Substitutions in a nanobody against a bacterial N-acetyltransferase

The target is a bacterial N-acetyltransferase: MNIKNEEHGAKGAFFIEGDDGEWIAEMTYRKIAGGSTIIVDHTEVDDSLQGKGVGKDLVEAGVDFARKNNIKIVAQCSFAKKVIDETPEFQDVLAD

The starting nanobody, numbered sequentially along its chain, is: EVQLVESGGGLVQPGGSLRLSCAASGRPVSSLIMAWYRQAPGKGRELVAGIAGLGRTYYADSVKGRFTISRDNAKNTLYLQMNSLRPEDTAVYYCVATTPFYPSVLDVPESEWAYWGQGTLVTVSS

Co-folded model of the target and the binder:
């Protein structure tokens, strides 16, 4: 599945589109500290995609984005927090 | 540019039903956060119901159990089914939409709804 990223102002998302352009999975975030930190505040995956690791793939995309851009993550979303807490290699991007 | 056109308003007796429609263009309704606001005469605007990108819904307490929000992705249309209507539901109803970058409908401040329809009048009276 192809994970896309869009931003508008201080808000953005990582998401997957279905065949008709609808969003079938998403992880939303907002920027703080002039863009050097993002707060991941929501993760949602359509029921048809459950059990396929899509939520973790969204979190990984966010971690990769943060690494590439020298950004730190605050995981307000409980799903994202759990994934990062359980995945030591994702923890280099956590904000203090 | 997203355009929203409401229809389905009218005069109905208390206890009756109406279905409001909001035809959207420019972007799939499933890629938007959408909602209905209403404004009664002499009152401020009030968030009535909303639906987020993957289909999570919100209802104001005053309409829970009576109103149902839904989308038809094939017709690119938002609906508000209004049952058990009361005189207090009399208002101009506005279809609104914004980008899907908010966690929920309640996280969207009123000033951040980017697209507004022109409104459709619902009158509940004997």
């Amino acid at each position: 599945m192809n994970i896309k990223n869009e931003e508008h102002g201080a808000k953005g998302a990582f998401f997957i589109e279905g065949d008709d352009g609808e969003w079938i999975a998403e992880m939303t975030y907002r920027k703080i500290a002039g863009g050097s930190t993002i707060i991941v505040d929501h993760t949602e995956v359509d029921d048809s995609l459950q059990g396929k690791g899509v939520g973790k793939d969204l979190v990984e995309a966010g971690v990769d984005f943060a690494r590439k851009n020298n950004i730190k993550i605050v995981a307000q979303c409980s799903f994202a927090k759990k994934v990062i807490d359980e995945t030591p290699e994702f923890q280099d991007v956590l904000a203090d | 540019e997203v355009q929203l056109v409401e229809s389905g308003g009218g005069l109905v007796q208390p206890g009756g039903s109406l279905r409001l429609s909001c035809a959207a263009s420019g972007r799939p309704v499933s890629s938007l956060i959408m909602a209905w606001y209403r404004q009664a005469p002499g009152k401020g605007r009030e968030l009535v119901a909303g639906i987020a990108g993957l289909g999570r819904t919100y209802y104001a307490d005053s309409v829970k159990g009576r109103f149902t929000i839904s989308r038809d992705n094939a017709k690119n249309t938002l609906y508000l089914q209004m049952n058990s209507l009361r005189p207090e539901d009399t208002a101009v109803y506005y279809c609104v939409a914004t980008t899907p970058f908010y966690p929920s409908v309640l996280d969207v401040p009123e000033s951040e709804w980017a697209y507004w329809g022109q409104g459709t009048l619902v009158t509940v009276s004997s």

Nothing here is measured in a lab; every structure and outcome is a computed prediction.

Q: Is it correct to say that the S30A variant outperforms the starting design in predicted binding?

A: Yes, it is predicted to outperform it. The binder's Ser30, in the CDR1 loop, rests against the target's Glu22, and alanine keeps that contact. The serine hydroxyl has no hydrogen bond to the target to lose, but the contacts do not explain why removing it helps. This variant becomes the baseline, the best design so far, on which the next round builds.

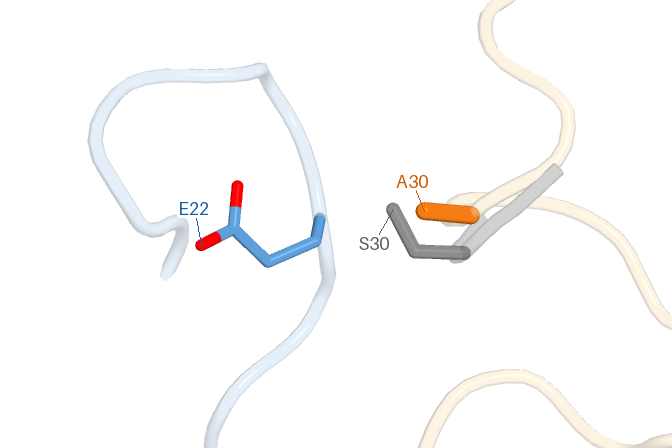
S30A beside the target's Glu22, with the old side chain in gray, the new one in orange and the target residue in blue. The close-ups each come from a single predicted structure, whose polar contacts are dashed; only those that persist from model to model count as bonds in the text.

Q: Could P100N cost the binder some of its grip on the target?

A: Yes, the predicted grip loosens. The binder's Pro100, in CDR3, lies against the target's Trp23, whereas asparagine finds no lasting partner. Its neighbors Phe101 and Tyr102 also lose the target's Lys11, which suggests that the loop shifts. New contacts from CDR2 to the target's Ala25 and Glu26 do not compensate, and proline stays.

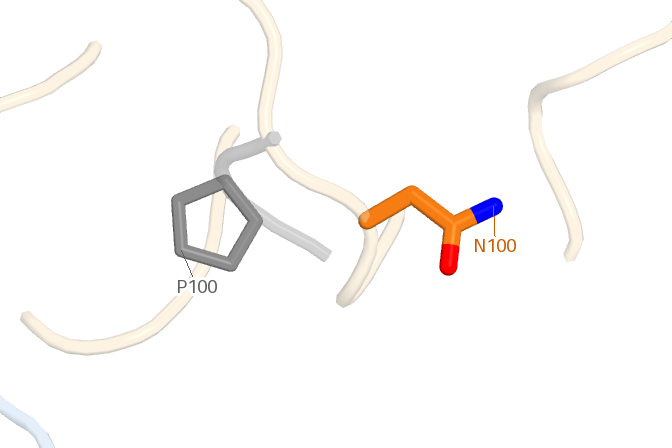
P100N, with the old binder laid onto the new pose.

Q: Would the P28E variant bind the target better or worse than the baseline?

A: Far worse, by prediction. The binder's Pro28, in CDR1, only grazes the target's Asp20. The glutamate variant cannot be placed reliably on the target, so its contacts cannot be read. Repulsion from Asp20 and the loss of proline's stiffness are both possible causes. The substitution is dropped.

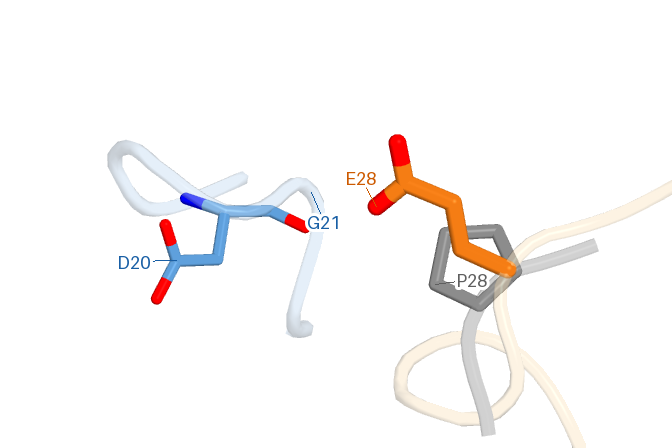
P28E, shown with the target's Asp20 and Gly21.

Q: Is it correct to say that the A114L variant outperforms the baseline?

A: Yes, its predicted binding is stronger. The binder's Ala114, in CDR3, has no stable contact with the target, while leucine reaches the target's His8. The longer nonpolar side chain probably covers ring surface that a methyl group leaves open. A114L is carried forward.

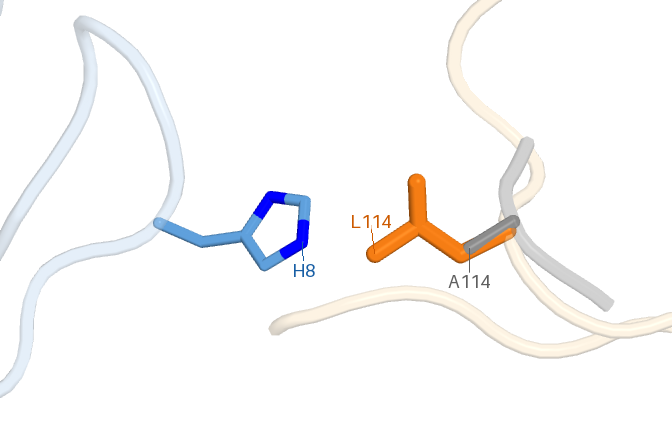
A114L, shown with the target's His8.

Q: Could T99L weaken the binder's grip?

A: No, the modelled grip tightens greatly. The binder's Thr99, in CDR3, merely brushes the target's Glu6 and His8, whereas leucine settles against His8. Elsewhere, the binder's Ala30 and Asn73 pick up the target's Asp20, while its Leu54 loses the target's Glu26 and Glu44 and its Phe101 loses Glu6. A likely reading is that this site favors a nonpolar side chain, though the wider rearrangement may contribute. T99L joins the baseline.

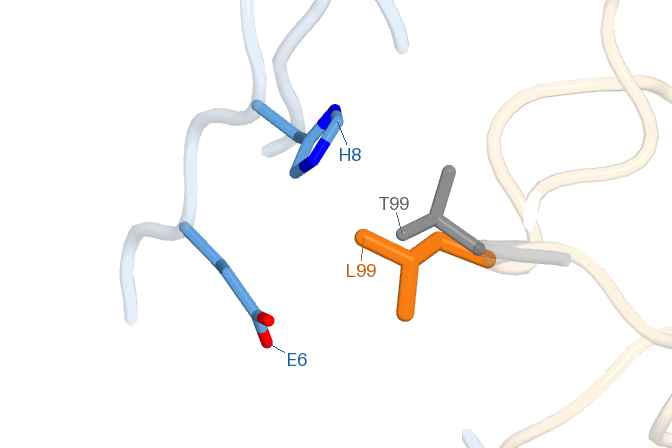
T99L, shown with the target's Glu6 and His8.

Q: Would the L54R variant bind better or worse than the baseline?

A: Better, according to the prediction. The binder's Leu54, in CDR2, touches the target's Glu22 and Ile24 but offers no charge to the acidic side chains nearby. Arginine forms salt bridges with the target's Glu26, Glu44 and Asp46, and a hydrogen bond to the backbone of Ile24. Matching this acidic cluster with a long, positive side chain appears to outweigh the lost link between the binder's Asn73 and the target's Asp20. L54R is kept.

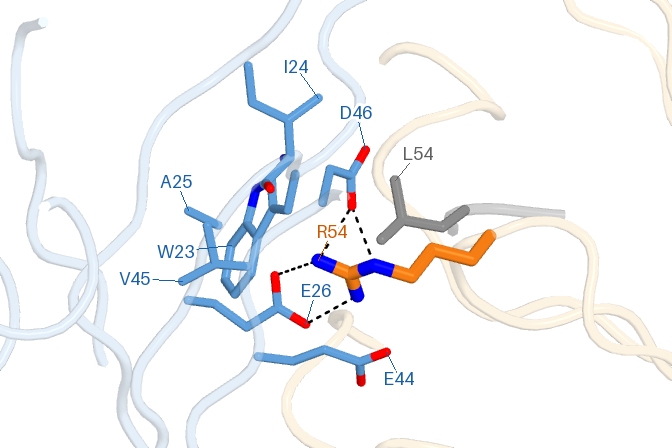
L54R, with target residues including Ile24, Glu26, Glu44 and Asp46.

Q: Is it correct to say that the R54N variant outperforms the baseline?

A: No, it is predicted to underperform by a wide margin. Asparagine is short and neutral, and it only skims the target's Glu44. The salt bridges and the backbone hydrogen bond disappear, although the binder's Asn73 regains the target's Asp20. Polarity alone seems insufficient here without reach and charge, so Arg54 stays.

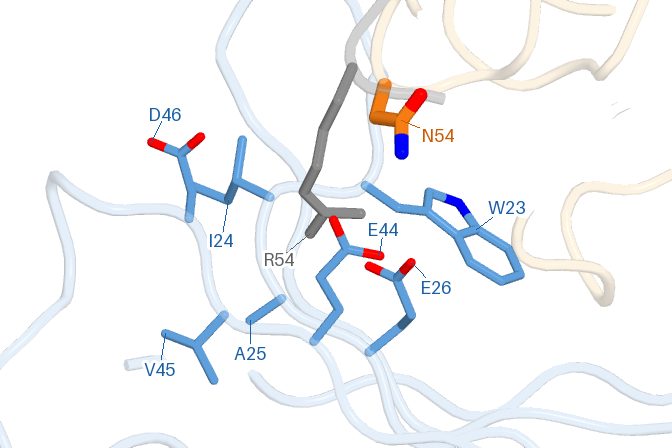
R54N, with target residues including Ile24, Glu26, Glu44 and Asp46.

Q: Could R56F cost the binder some of its grip?

A: Yes, the computed grip loosens. The binder's Arg56, also in CDR2, forms a salt bridge with the target's Glu44. Phenylalanine cannot pair with a carboxylate in that way and finds no steady contact of its own. The acidic patch seems to reward a second positive charge, and Arg56 is retained.

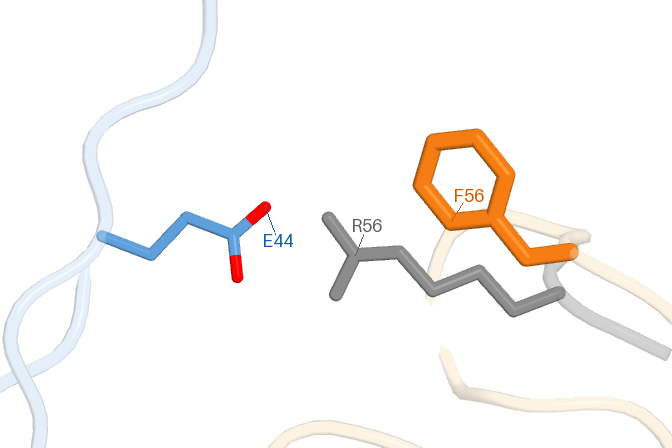
R56F, shown with the target's Glu44.

Q: Would the P100A variant bind better or worse than the baseline?

A: It is predicted to bind far worse. Alanine still lies against the target's Trp23, so the contacts do not account for the drop. Proline's ring restricts the backbone, and it may hold CDR3 in a shape that alanine cannot maintain. The baseline is unchanged.

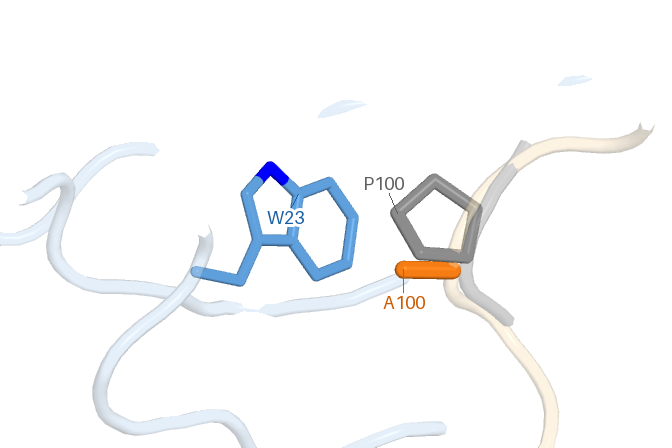
P100A, shown with the target's Trp23.

Q: Is it correct to say that the L99S variant outperforms the baseline?

A: No, it underperforms in predicted binding. Serine gives up leucine's contact with the target's His8 and makes a hydrogen bond to the target's Glu6. A new hydrogen bond need not be a net gain, because both partners must give up bonds to water, and here it apparently fails to replace nonpolar packing. Leu99 stays.

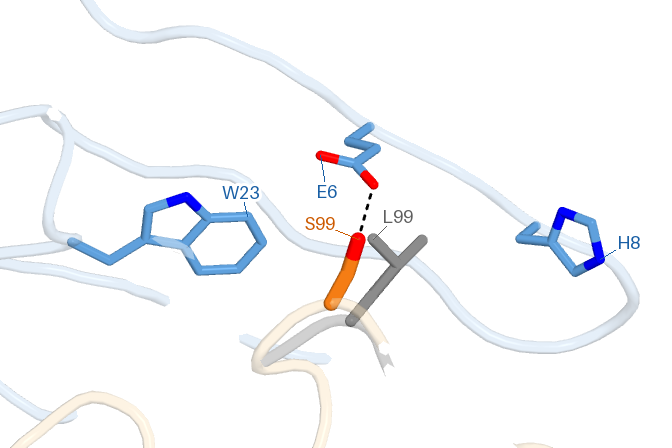
L99S, shown with the target's Glu6, His8 and Trp23.

Q: Could L99N loosen the binder's hold on the target?

A: Yes, the predicted hold loosens sharply. Asparagine makes only glancing contact with the target's Glu6 and His8, and the binder's Ala30 parts from the target's Asp20. Since asparagine resembles leucine in shape, its polar amide is the likely difficulty. The substitution is set aside.

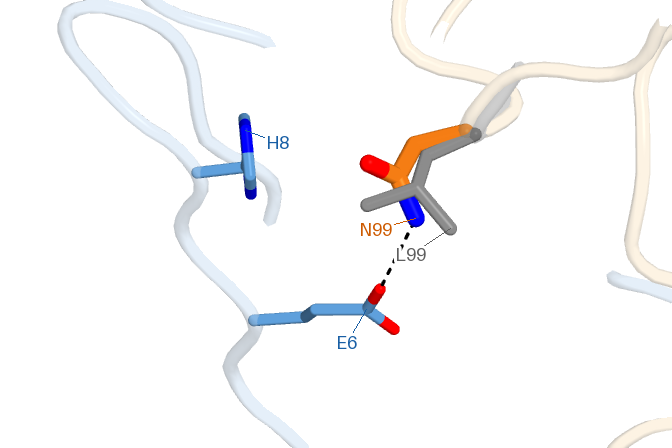
L99N, shown with the target's Glu6 and His8.

Q: Would the P100I variant bind better or worse than the baseline?

A: Far worse, as modelled. Isoleucine keeps the contact with the target's Trp23, but the binder's Leu99 loses the target's His8 and its Ala30 loses Asp20. Polar, small and bulky nonpolar replacements have now all fallen short, which points to proline's backbone geometry as the useful feature. Pro100 remains.

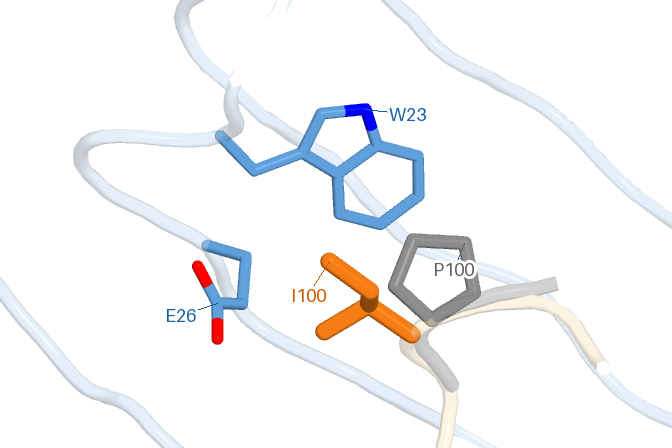
P100I, shown with the target's Trp23 and Glu26.

Q: Is it correct to say that the W113Y variant outperforms the baseline?

A: No, it is expected to bind less well. Neither tryptophan nor tyrosine at this CDR3 position makes a lasting contact with the target, so the interface offers no explanation. The larger ring may support the loop from within the nanobody. Trp113 is kept.

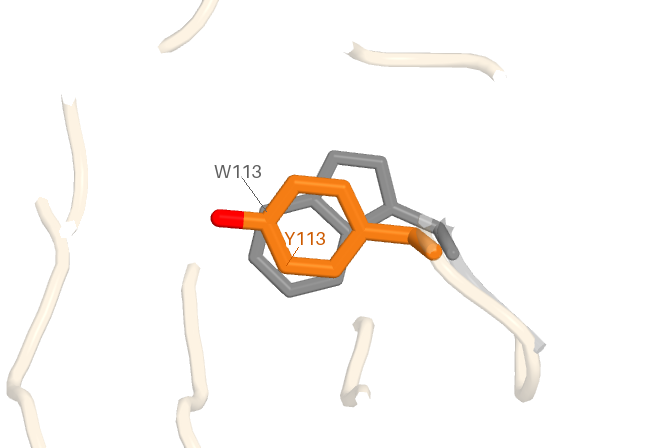
W113Y, with no target residue near enough to be drawn.

Q: Could Y102F cost the binder some of its grip?

A: Yes, the predicted grip slackens. This CDR3 substitution removes only a hydroxyl, and the ring still rests on the target's Lys11. Farther off, the binder's Arg54 loses its salt bridge to the target's Asp46 and its Phe101 loses Glu6, while hydrogen bonds form to the target's Asp20 and the Trp23 backbone. The cost may therefore come from a small shift in how the binder sits. Tyr102 stays.

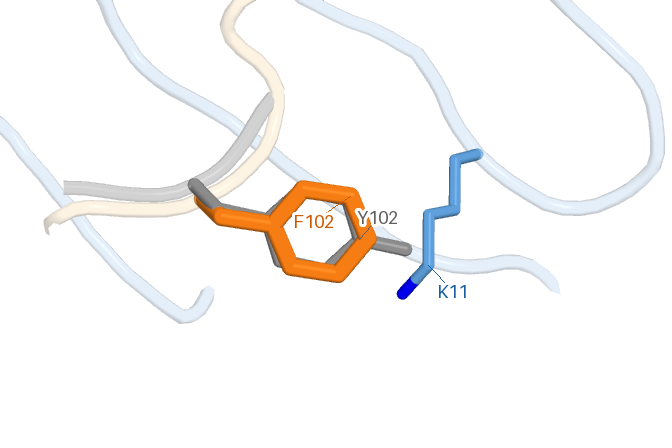
Y102F, shown with the target's Lys11.

Q: Would the L114Y variant bind better or worse than the baseline?

A: Neither; predicted binding is about the same. Tyrosine lies against the target's His8 as leucine does, though the binder's Phe101 slips off the target's Glu6. An aromatic ring and an aliphatic chain seem to serve similarly here. With no gain from this round, Leu114 remains.

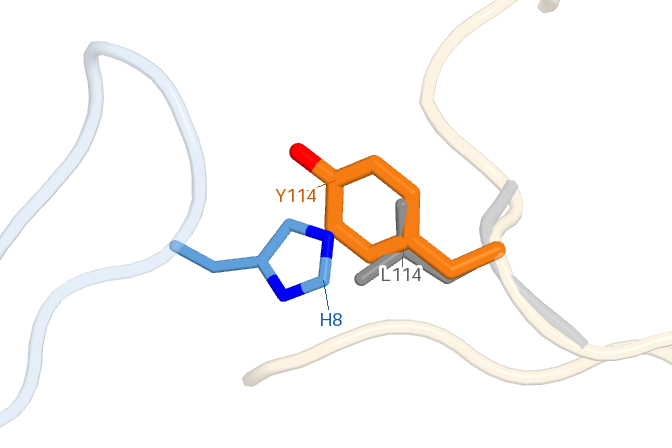
L114Y, shown with the target's His8.

Q: Is it correct to say that the L114E variant outperforms the baseline?

A: No, its computed binding is weaker. Glutamate also reaches the target's His8, but the binder's Phe101 loses the target's Glu6 and Glu7. Touching His8 is evidently not enough, and a negative charge is plausibly unwelcome beside a strand that already carries these glutamates. The baseline keeps leucine.

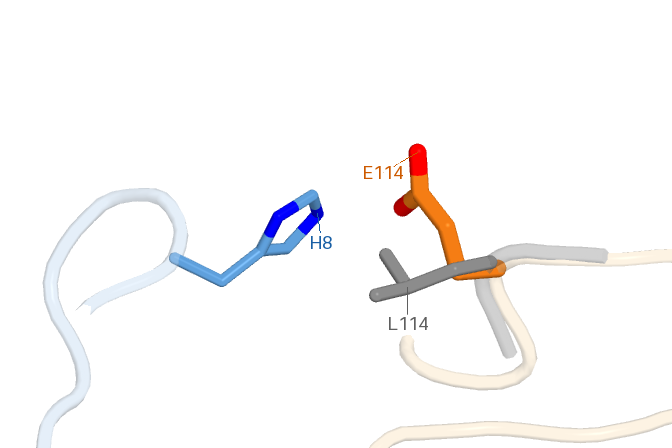
L114E, shown with the target's His8.

Q: Could L99P weaken the binder's grip?

A: No, the predicted grip stays about as before. Proline leans on the target's Glu6 in place of His8, so the His8 contact from this position appears dispensable. What leucine and proline share, unlike threonine, serine and asparagine, is a wholly nonpolar side chain. Leu99 stays in the baseline.

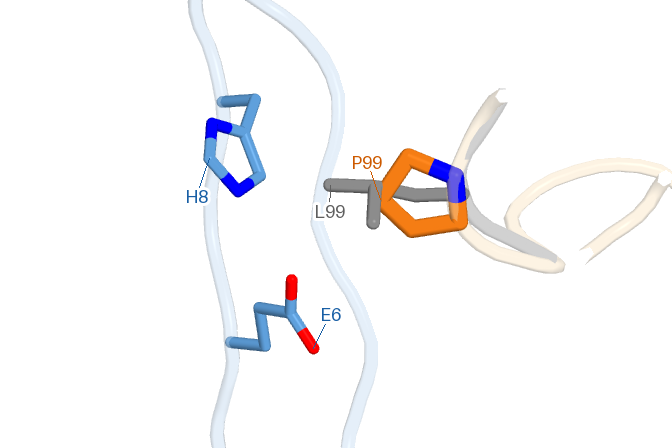
L99P, shown with the target's Glu6 and His8.

Q: Would the R27Y variant bind better or worse than the baseline?

A: Worse, in the prediction. The binder's Arg27, in CDR1, forms a salt bridge with the target's Glu6, whereas tyrosine has no steady partner. The binder's Leu99 also loses the target's His8, and a new hydrogen bond from its Ser31 to the backbone of the target's Gly21 does not make up the difference. The charge pair probably helps anchor this edge of the interface, and Arg27 is retained.

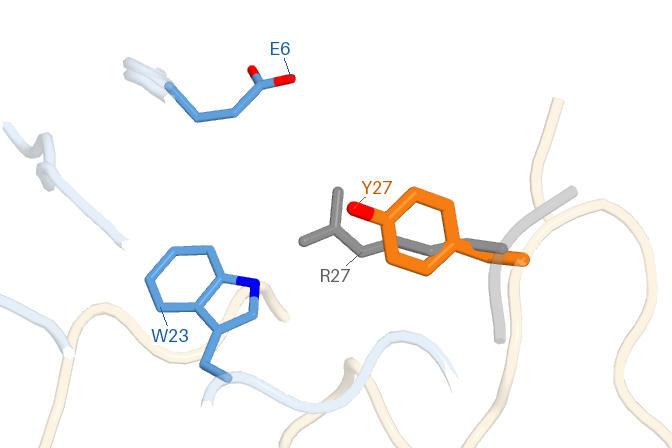
R27Y, shown with the target's Glu6 and Trp23.

The best design overall is S30A+L54R+T99L+A114L, which has a confidently modelled interface and is predicted to bind far better than the start. Its sequence is: EVQLVESGGGLVQPGGSLRLSCAASGRPVASLIMAWYRQAPGKGRELVAGIAGRGRTYYADSVKGRFTISRDNAKNTLYLQMNSLRPEDTAVYYCVATLPFYPSVLDVPESEWLYWGQGTLVTVSS

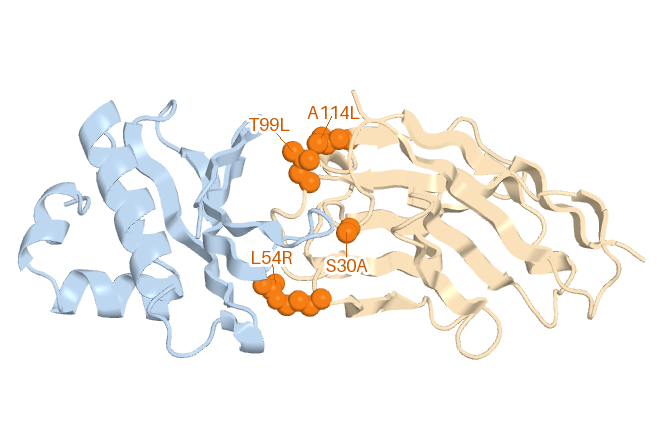
The whole final complex, with the target in pale blue, the binder in pale orange and the side chains that differ from the start as orange spheres.

Against this target, the predictions favor long, positive side chains opposite the acidic residues of the strands. The binder's Arg54 meets the target's Glu26, Glu44 and Asp46, its Arg56 shares Glu44, and its Arg27 pairs with Glu6. Around the target's His8, they favor a nonpolar residue at binder position 99, either leucine or proline, and a sizeable uncharged one at 114, either leucine or tyrosine. Alanine is preferred to serine at binder position 30, beside the target's Asp20 and Glu22.

The predictions also favor keeping the center of CDR3, with Pro100 on the target's Trp23 and Tyr102 on its Lys11. The binder's Phe101 spreads across the target's Glu6 to His8, Lys11 to Ala13 and Trp23, and its Pro103 meets the target's His42, although no round tests either position.

The changes to avoid, as modelled, are neutral replacements for the binder's interface arginines, polar side chains at 99, and glutamate at 28 or 114. The binder's Pro100, Tyr102 and Trp113 are also best left in place, even when a substitute seems to preserve their direct contacts or there are none to lose.